# A minibinder against a MazF-family protein from Blastomonas

The binder covers a largely nonpolar patch of β-strands, and the loops bordering it, on a protein annotated as a transcriptional modulator of MazE/toxin MazF from an unclassified Blastomonas. All structures and binding outcomes here come from computation; none is measured.

Target sequence, possibly a single domain: MRQFDLLVIEFPFVDQERVRLRPALVLSPAQFIADTGVASLAMITREAASPWPGDVVLVDQASAGLHKPSKVRMKFHSVAVDGAIAVGQLAPDDQRAIRAALKDHLAL

Starting binder, 88 residues: MSENEMIVKILDKNGEVLEAYRIKAEKLDEEKFEKIMKKIEKEILKRKPGDEDTVVISVGEFDFKLPISKGREEVIEKVRKLIKLFMQ

The binder's fourth strand runs beside the target's Gly65–Lys68 loop, while its second helix lies over target Val8, Leu21 and Ile85. Each design is compared with its parent, the best design so far. Residues belong to the binder unless assigned to the target.

## The fourth strand and the second helix

Design 1 has aspartate in place of Glu3, lysine in place of Ala25 and Val56, and arginine in place of Asp63. Glu3 and Asp63 form salt bridges with target Arg20 and Lys68, respectively; Val56 touches target His67, and Ala25 grazes target Arg18. The predicted loss is large, and no reliable complex emerges. Added positive charge near target Lys68 may be repulsive.

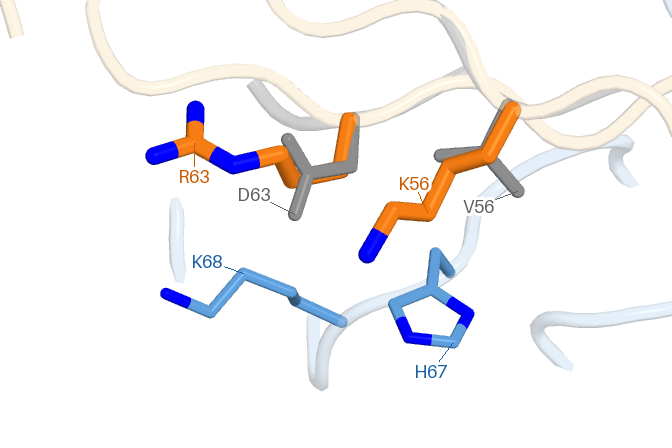
Arginine in place of Asp63 and lysine in place of Val56 near target His67 and Lys68, with old side chains gray, new ones orange and target residues blue. These views use one predicted model apiece and draw its polar contacts as dashes; the discussion ignores those that don't recur across predictions.

Design 2 puts serine in place of Met1, which has no lasting contact, and methionine in place of Leu85, which rests on target Glu10, Leu21 and Ile85. It is expected to be a stronger binder and becomes the parent. Met85 keeps those contacts and adds target Val8, while Ser1 stays clear. The longer, flexible side chain probably fits the patch better.

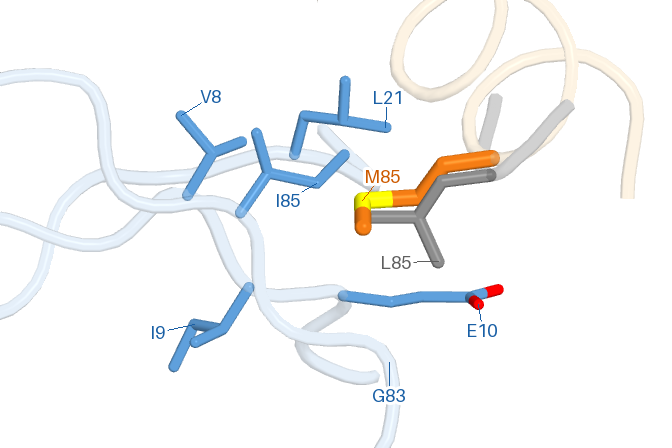
Methionine in place of Leu85, with target Val8, Glu10, Leu21 and Ile85.

Design 3 carries tryptophan in place of Phe62, leucine in place of Met85 and asparagine in place of Gln88. Phe62 lies against target Arg22, Pro23 and Thr45, Met85 covers the patch just described, and Gln88 brushes target Glu10. The combination is predicted to be deleterious. Leu85 retains methionine's partners, but Trp62 leaves target Arg22 and reaches target Ile44, Arg46 and Leu66. Val56 loses target His67 and Asp63 its packing against target Lys68, suggesting that the larger ring shifts the strand.

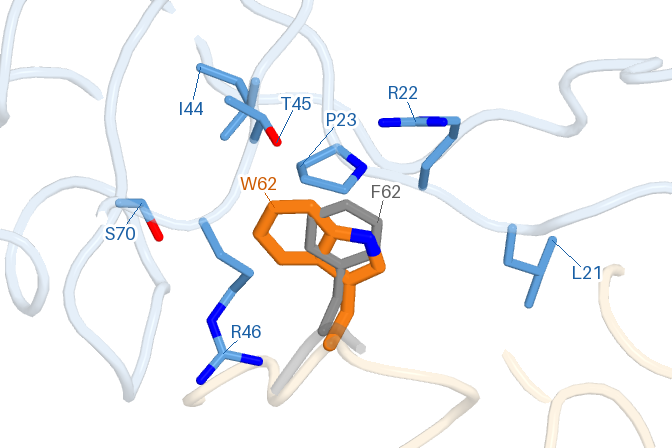
Tryptophan in place of Phe62, with target Arg22, Pro23, Ile44, Thr45 and Arg46.

Design 4 has tryptophan in place of Asp63, arginine in place of Lys81 and leucine in place of Gln88. Besides its salt bridge, Asp63 pairs with the backbone of target His67; Lys81 touches target Ile85, and Gln88 is peripheral. A weaker binder is expected. Trp63 keeps the pairing without the salt bridge, and Arg81 adds a hydrogen bond to the backbone of target Ala84. These contacts do not clearly explain the loss.

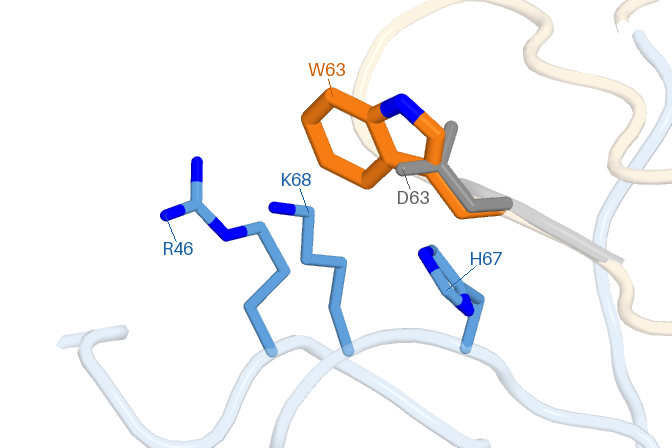
Tryptophan in place of Asp63, beside target Arg46, His67 and Lys68.

## The helix face and the flanking aromatic rings

Design 5 places valine in place of the noncontacting Ser1 and glutamate in place of Met85, which spans target Val8, Glu10, Leu21 and Ile85. The result is a large predicted loss, with the binder's position unresolved. A carboxylate would probably be poorly solvated here and repelled by target Glu10.

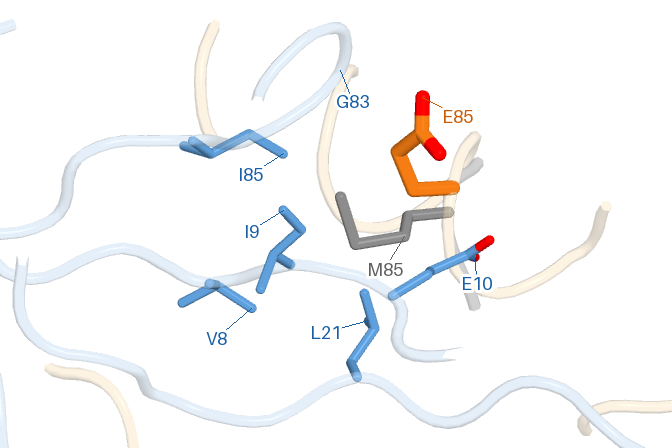
Glutamate in place of Met85, near target Val8, Glu10, Leu21 and Ile85.

Design 6 has tyrosine in place of both Phe64 and Phe86, and glutamine in place of Leu82. Phe64 contacts target Val8, Pro23 and Leu66; Leu82, target Val8 and Ile85; and Phe86, target Leu21. The set is predicted to be strongly deleterious, and docking becomes uncertain. Each replacement brings a polar group into a nonpolar contact, a likely shared cost.

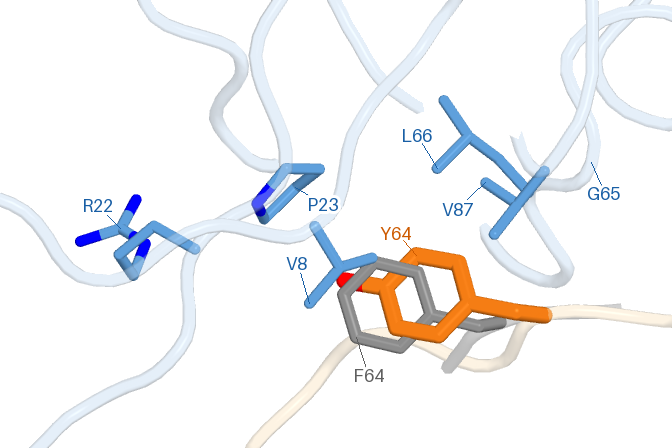
Tyrosine in place of Phe64, with target Val8, Pro23, Leu66 and Val87.

Design 7 combines serine in place of Asp63, the partner of target His67 and Lys68, with proline in place of Lys78, which hydrogen-bonds to the backbone of target Ala86. It is expected to be a much weaker binder. Ser63 preserves the backbone pairing but not the salt bridge, and Glu3 picks up target Phe13. Pro78 loses the hydrogen bond, only skims target Ile85 and may distort the helix.

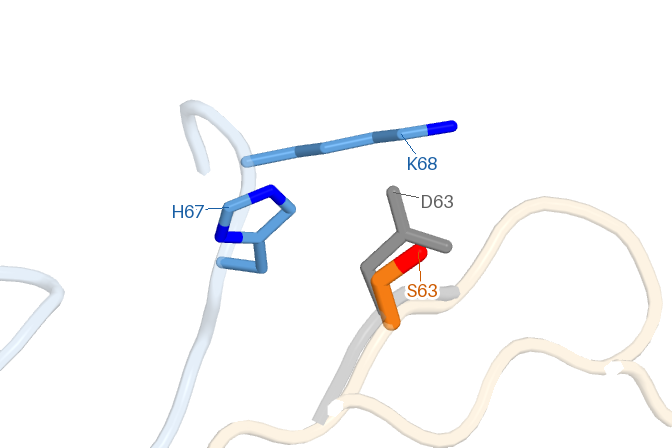
Serine in place of Asp63, beside target His67 and Lys68.

Design 8 uses leucine in place of Val56, next to target His67, and aspartate in place of Phe86, on target Leu21. A large loss is predicted, without a dependable binding mode. Exchanging a nonpolar ring for a short, charged group seems the harsher change.

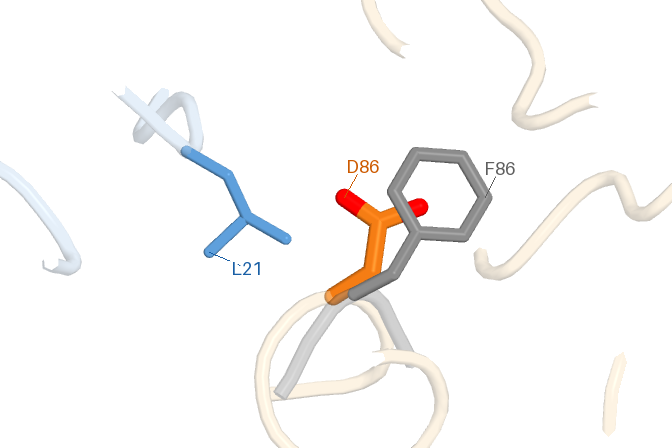
Aspartate in place of Phe86, near target Leu21.

Design 9 has phenylalanine in place of Met6, tyrosine in place of Phe62 and glutamate in place of Phe86. Met6 grazes target Leu21, Phe86 rests on it, and Phe62 meets target Arg22, Pro23 and Thr45. This too is predicted to be strongly deleterious, leaving no trustworthy complex. Charge at 86 is again suspect, though the other replacements may contribute.

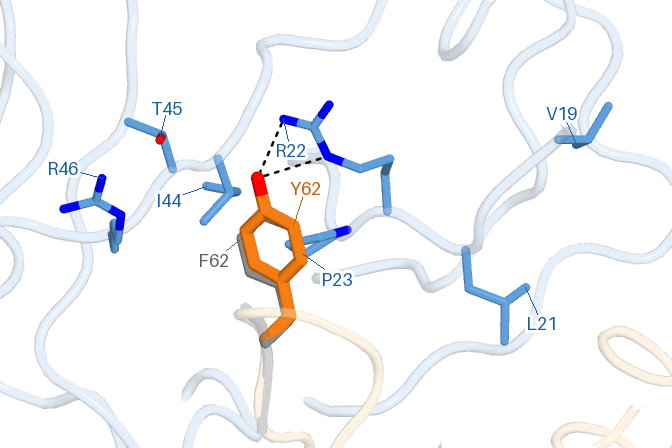
Tyrosine in place of Phe62, with target Leu21, Arg22, Pro23 and Thr45.

## The strand beside the target's His67 loop

Design 10 carries proline in place of Glu3, glutamate in place of Ala20, tyrosine in place of Asp63 and arginine in place of Lys81. In this parent, Glu3 only brushes target Arg18 and Ala20 makes no steady contact; Asp63 engages target His67 and Lys68, and Lys81 target Ile85. A predicted gain makes it the new parent. Pro3 meets target Arg20, Tyr63 keeps the pairing and packing, and Arg81 bonds to the backbone of target Ala84, although Val59 leaves target Leu21. The salt bridge at 63 appears dispensable. Arg81 also occurs in design 4, so its bond does not ensure a gain.

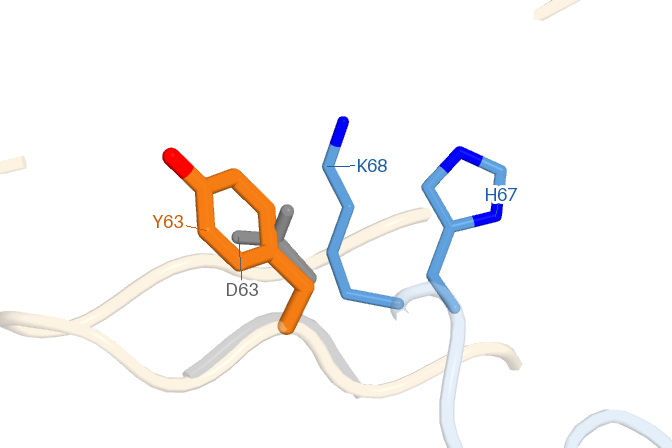
Tyrosine in place of Asp63, beside target His67 and Lys68.

Design 11 has leucine in place of Ala25, arginine in place of Phe62, serine in place of Tyr63 and tyrosine in place of Phe64. Ala25 skims target Arg18, Tyr63 lies along target His67 and Lys68, and the phenylalanines flank target Pro23. A much weaker binder is expected, and its placement is unreliable. Making both phenylalanine positions more polar probably undermines the strand's nonpolar footing.

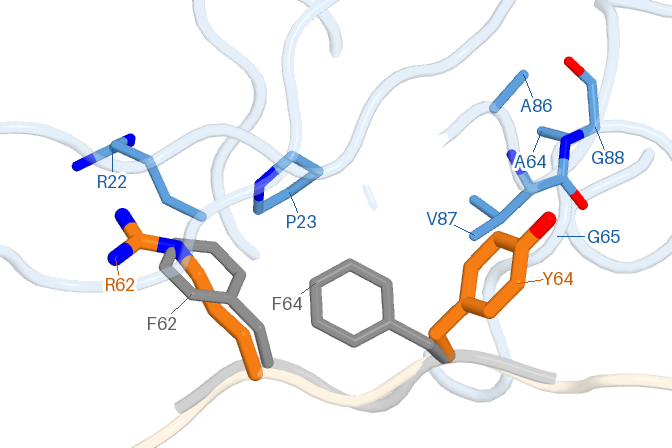
Arginine in place of Phe62 and tyrosine in place of Phe64, overlaid on the parent's pose near target Arg22, Pro23 and Gly65.

Design 12 introduces glutamine in place of Tyr63, serine in place of Lys65 and phenylalanine in place of Arg81. Tyr63 and Lys65 pair with the backbones of target His67 and Gly65, respectively; Lys65 also touches target Ala62 and His67, and Arg81 bonds to target Ala84. The set is predicted to be neutral, and the parent stays. Both pairings survive, but Ser65 loses the packing and Met85 slips from target Glu10 and Ile85. Phe81 lies across target Gly83, Ala84 and Ile85, perhaps compensating.

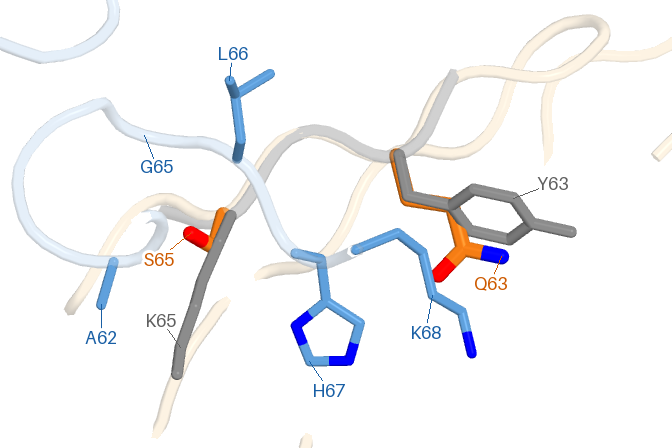
Glutamine in place of Tyr63 and serine in place of Lys65, along target Ala62 and Gly65–Lys68.

Design 13 has isoleucine in place of both Ser58 and Leu82, and arginine in place of Lys65. Ser58 lacks a steady partner, Leu82 touches target Val8 and Ile85, and Lys65 lies along target Ala62, Gly65 and His67. The combination is predicted to be beneficial and is carried forward. Arg65 adds packing against target Gly65 and Leu66 and a hydrogen bond to target His67, plausibly securing the loop. Ile82 keeps leucine's partners, Val59 regains target Leu21, and Lys78 reaches target Ile85. Ile58 stays off the target but could stabilize its own strand.

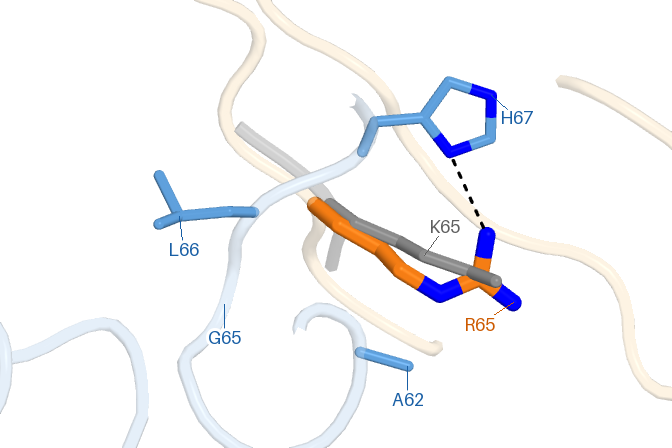
Arginine in place of Lys65, with target Ala62, Gly65, Leu66 and His67.

## Side chains around the target's Val8 and Pro23

Design 14 has alanine in place of Leu11, arginine in place of Phe64, and glutamate in place of Leu66 and Lys70. Leu11 touches target His67, and Phe64 target Val8, Arg22, Pro23 and Leu66; Leu66 rests on target Val87, which Lys70 grazes. The predicted loss is large, and no credible complex forms. Burying charges at 64 and 66 is the likeliest cause.

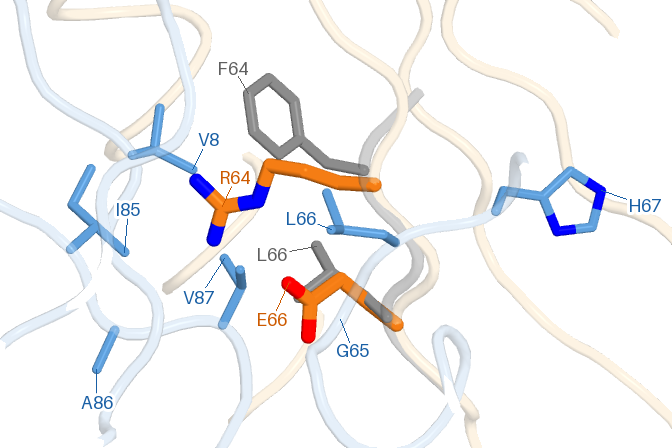
Arginine in place of Phe64 and glutamate in place of Leu66, overlaid on the parent's pose near target Val8, Leu66 and Val87.

Design 15 puts proline in place of Val56, tyrosine in place of Val59 and asparagine in place of Lys78. The valines contact target His67 and Leu21, respectively, and Lys78 target Ile85 and Ala86. It is expected to be a far weaker binder, with an unsettled orientation. Proline may disrupt the third strand, tyrosine may crowd target Leu21, and asparagine may not reach target Ala86.

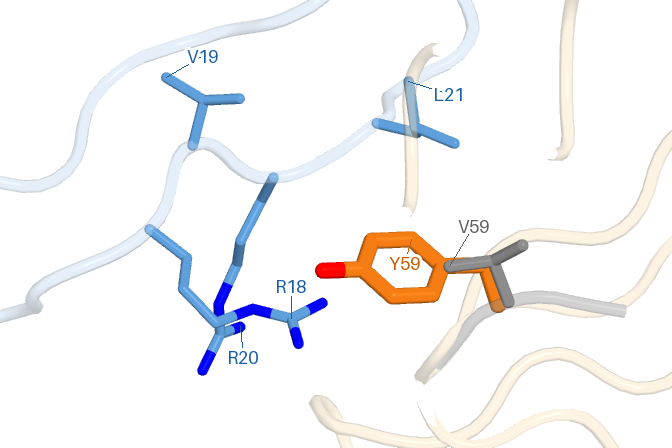
Tyrosine in place of Val59, near target Arg18–Leu21.

Design 16 pairs tryptophan in place of Phe62 with leucine in place of Phe64. Both rings touch target Arg22 and Pro23, and Phe64 also target Val8 and Leu66. The pair is predicted to be deleterious. Trp62 extends to target Ile44 and Thr45, but Leu64 retains only target Val8. Extra bulk at 62 apparently cannot make up for the smaller residue at 64.

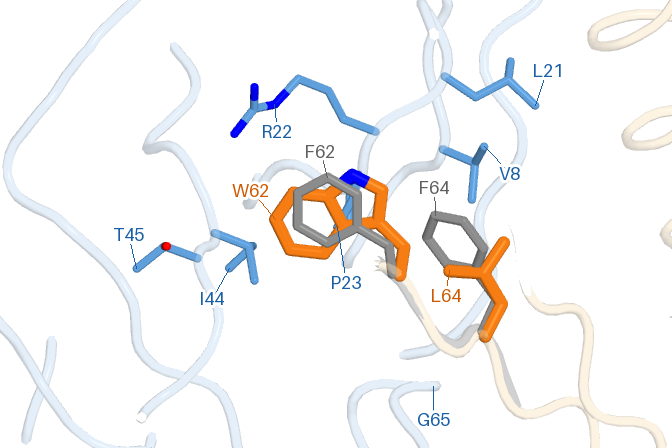
Tryptophan in place of Phe62 and leucine in place of Phe64, with target Val8, Arg22, Pro23, Ile44 and Thr45.

Design 17 has glutamate in place of Lys24 and Tyr63, and lysine in place of Arg81. Lys24 has no regular partner, Tyr63 lies against target His67 and Lys68, and Arg81 bonds to target Ala84. Predicted binding is essentially unchanged, so the parent is retained. Glu63 keeps the backbone pairing and touches target Lys68, while Lys81 gives up the hydrogen bond. Both positions seem fairly tolerant.

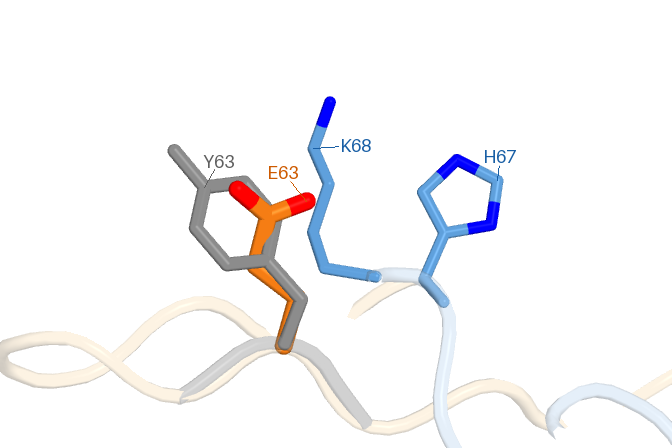
Glutamate in place of Tyr63, beside target His67 and Lys68.

Design 18 carries lysine in place of the noncontacting Glu41, isoleucine in place of Phe64 and proline in place of Arg65. Phe64 sits between target Val8 and Pro23, and Arg65 pairs with target Gly65. A large predicted loss follows, and the binding geometry is indeterminate. Proline lacks the amide hydrogen used in strand pairing, and isoleucine probably cannot fill the ring's space.

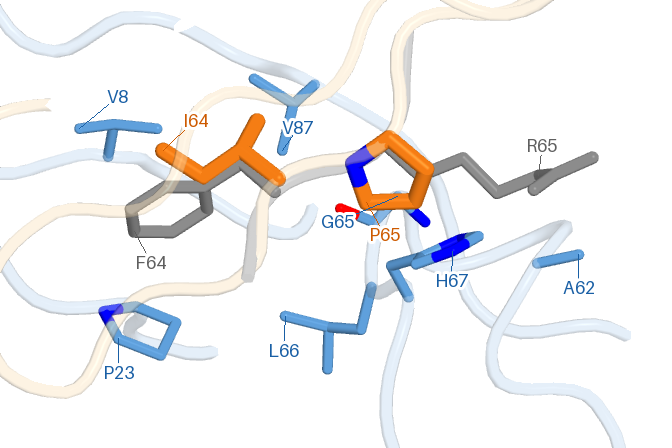
Isoleucine in place of Phe64 and proline in place of Arg65, overlaid on the parent's pose near target Val8, Pro23, Gly65 and His67.

Design 19 has glycine in place of Phe64, valine in place of Ile82 and Phe86, and tryptophan in place of Met85. Together the old residues cover target Val8, Pro23, Leu21 and Ile85. The set is predicted to be strongly deleterious, with no convincing complex. The smaller residues probably leave cavities, while tryptophan may be too bulky.

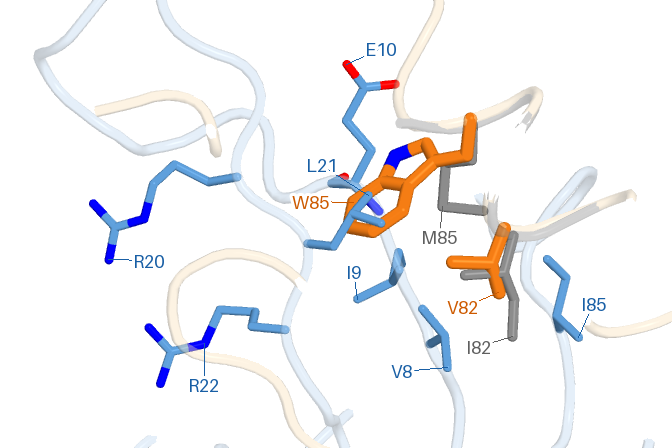
Tryptophan in place of Met85 and valine in place of Ile82, overlaid on the parent's pose near target Val8, Glu10, Leu21 and Ile85.

## The interface as a whole

Design 13 is the best overall, with a confidently modelled interface and much stronger predicted binding than the start. It accumulates Ser1, Pro3, Glu20, Ile58, Tyr63, Arg65, Arg81, Ile82 and Met85.

Its sequence: SSPNEMIVKILDKNGEVLEEYRIKAEKLDEEKFEKIMKKIEKEILKRKPGDEDTVVIIVGEFYFRLPISKGREEVIEKVRRIIKMFMQ

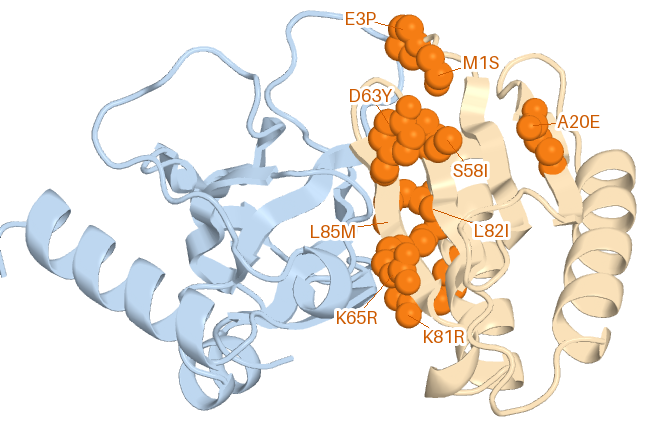
The final complex, with the target pale blue, the binder pale orange and side chains differing from the start as orange spheres.

Because replacements always come in groups, preferences at single positions are inferences. The predictions favor a strand whose residues 63 and 65 pair with the backbones of target His67 and Gly65. Position 63 accepts tyrosine, glutamine or glutamate, and arginine at 65 gives the fullest contact with the loop. Phenylalanines at 62 and 64 suit the surface around target Pro23; every design altering either is expected to be weaker.

On the helix, the predictions favor nonpolar residues over target Val8, Leu21 and Ile85: isoleucine or leucine at 82, methionine at 85 and phenylalanine at 86. Lys78 is worth retaining for its bond to target Ala86, as are Val56, Val59 and Leu66 for their packing, whereas position 81 accepts arginine, lysine or phenylalanine. The predictions disfavor polar or charged groups in the nonpolar patch, large changes in size there, and proline within the contacting strands or helix.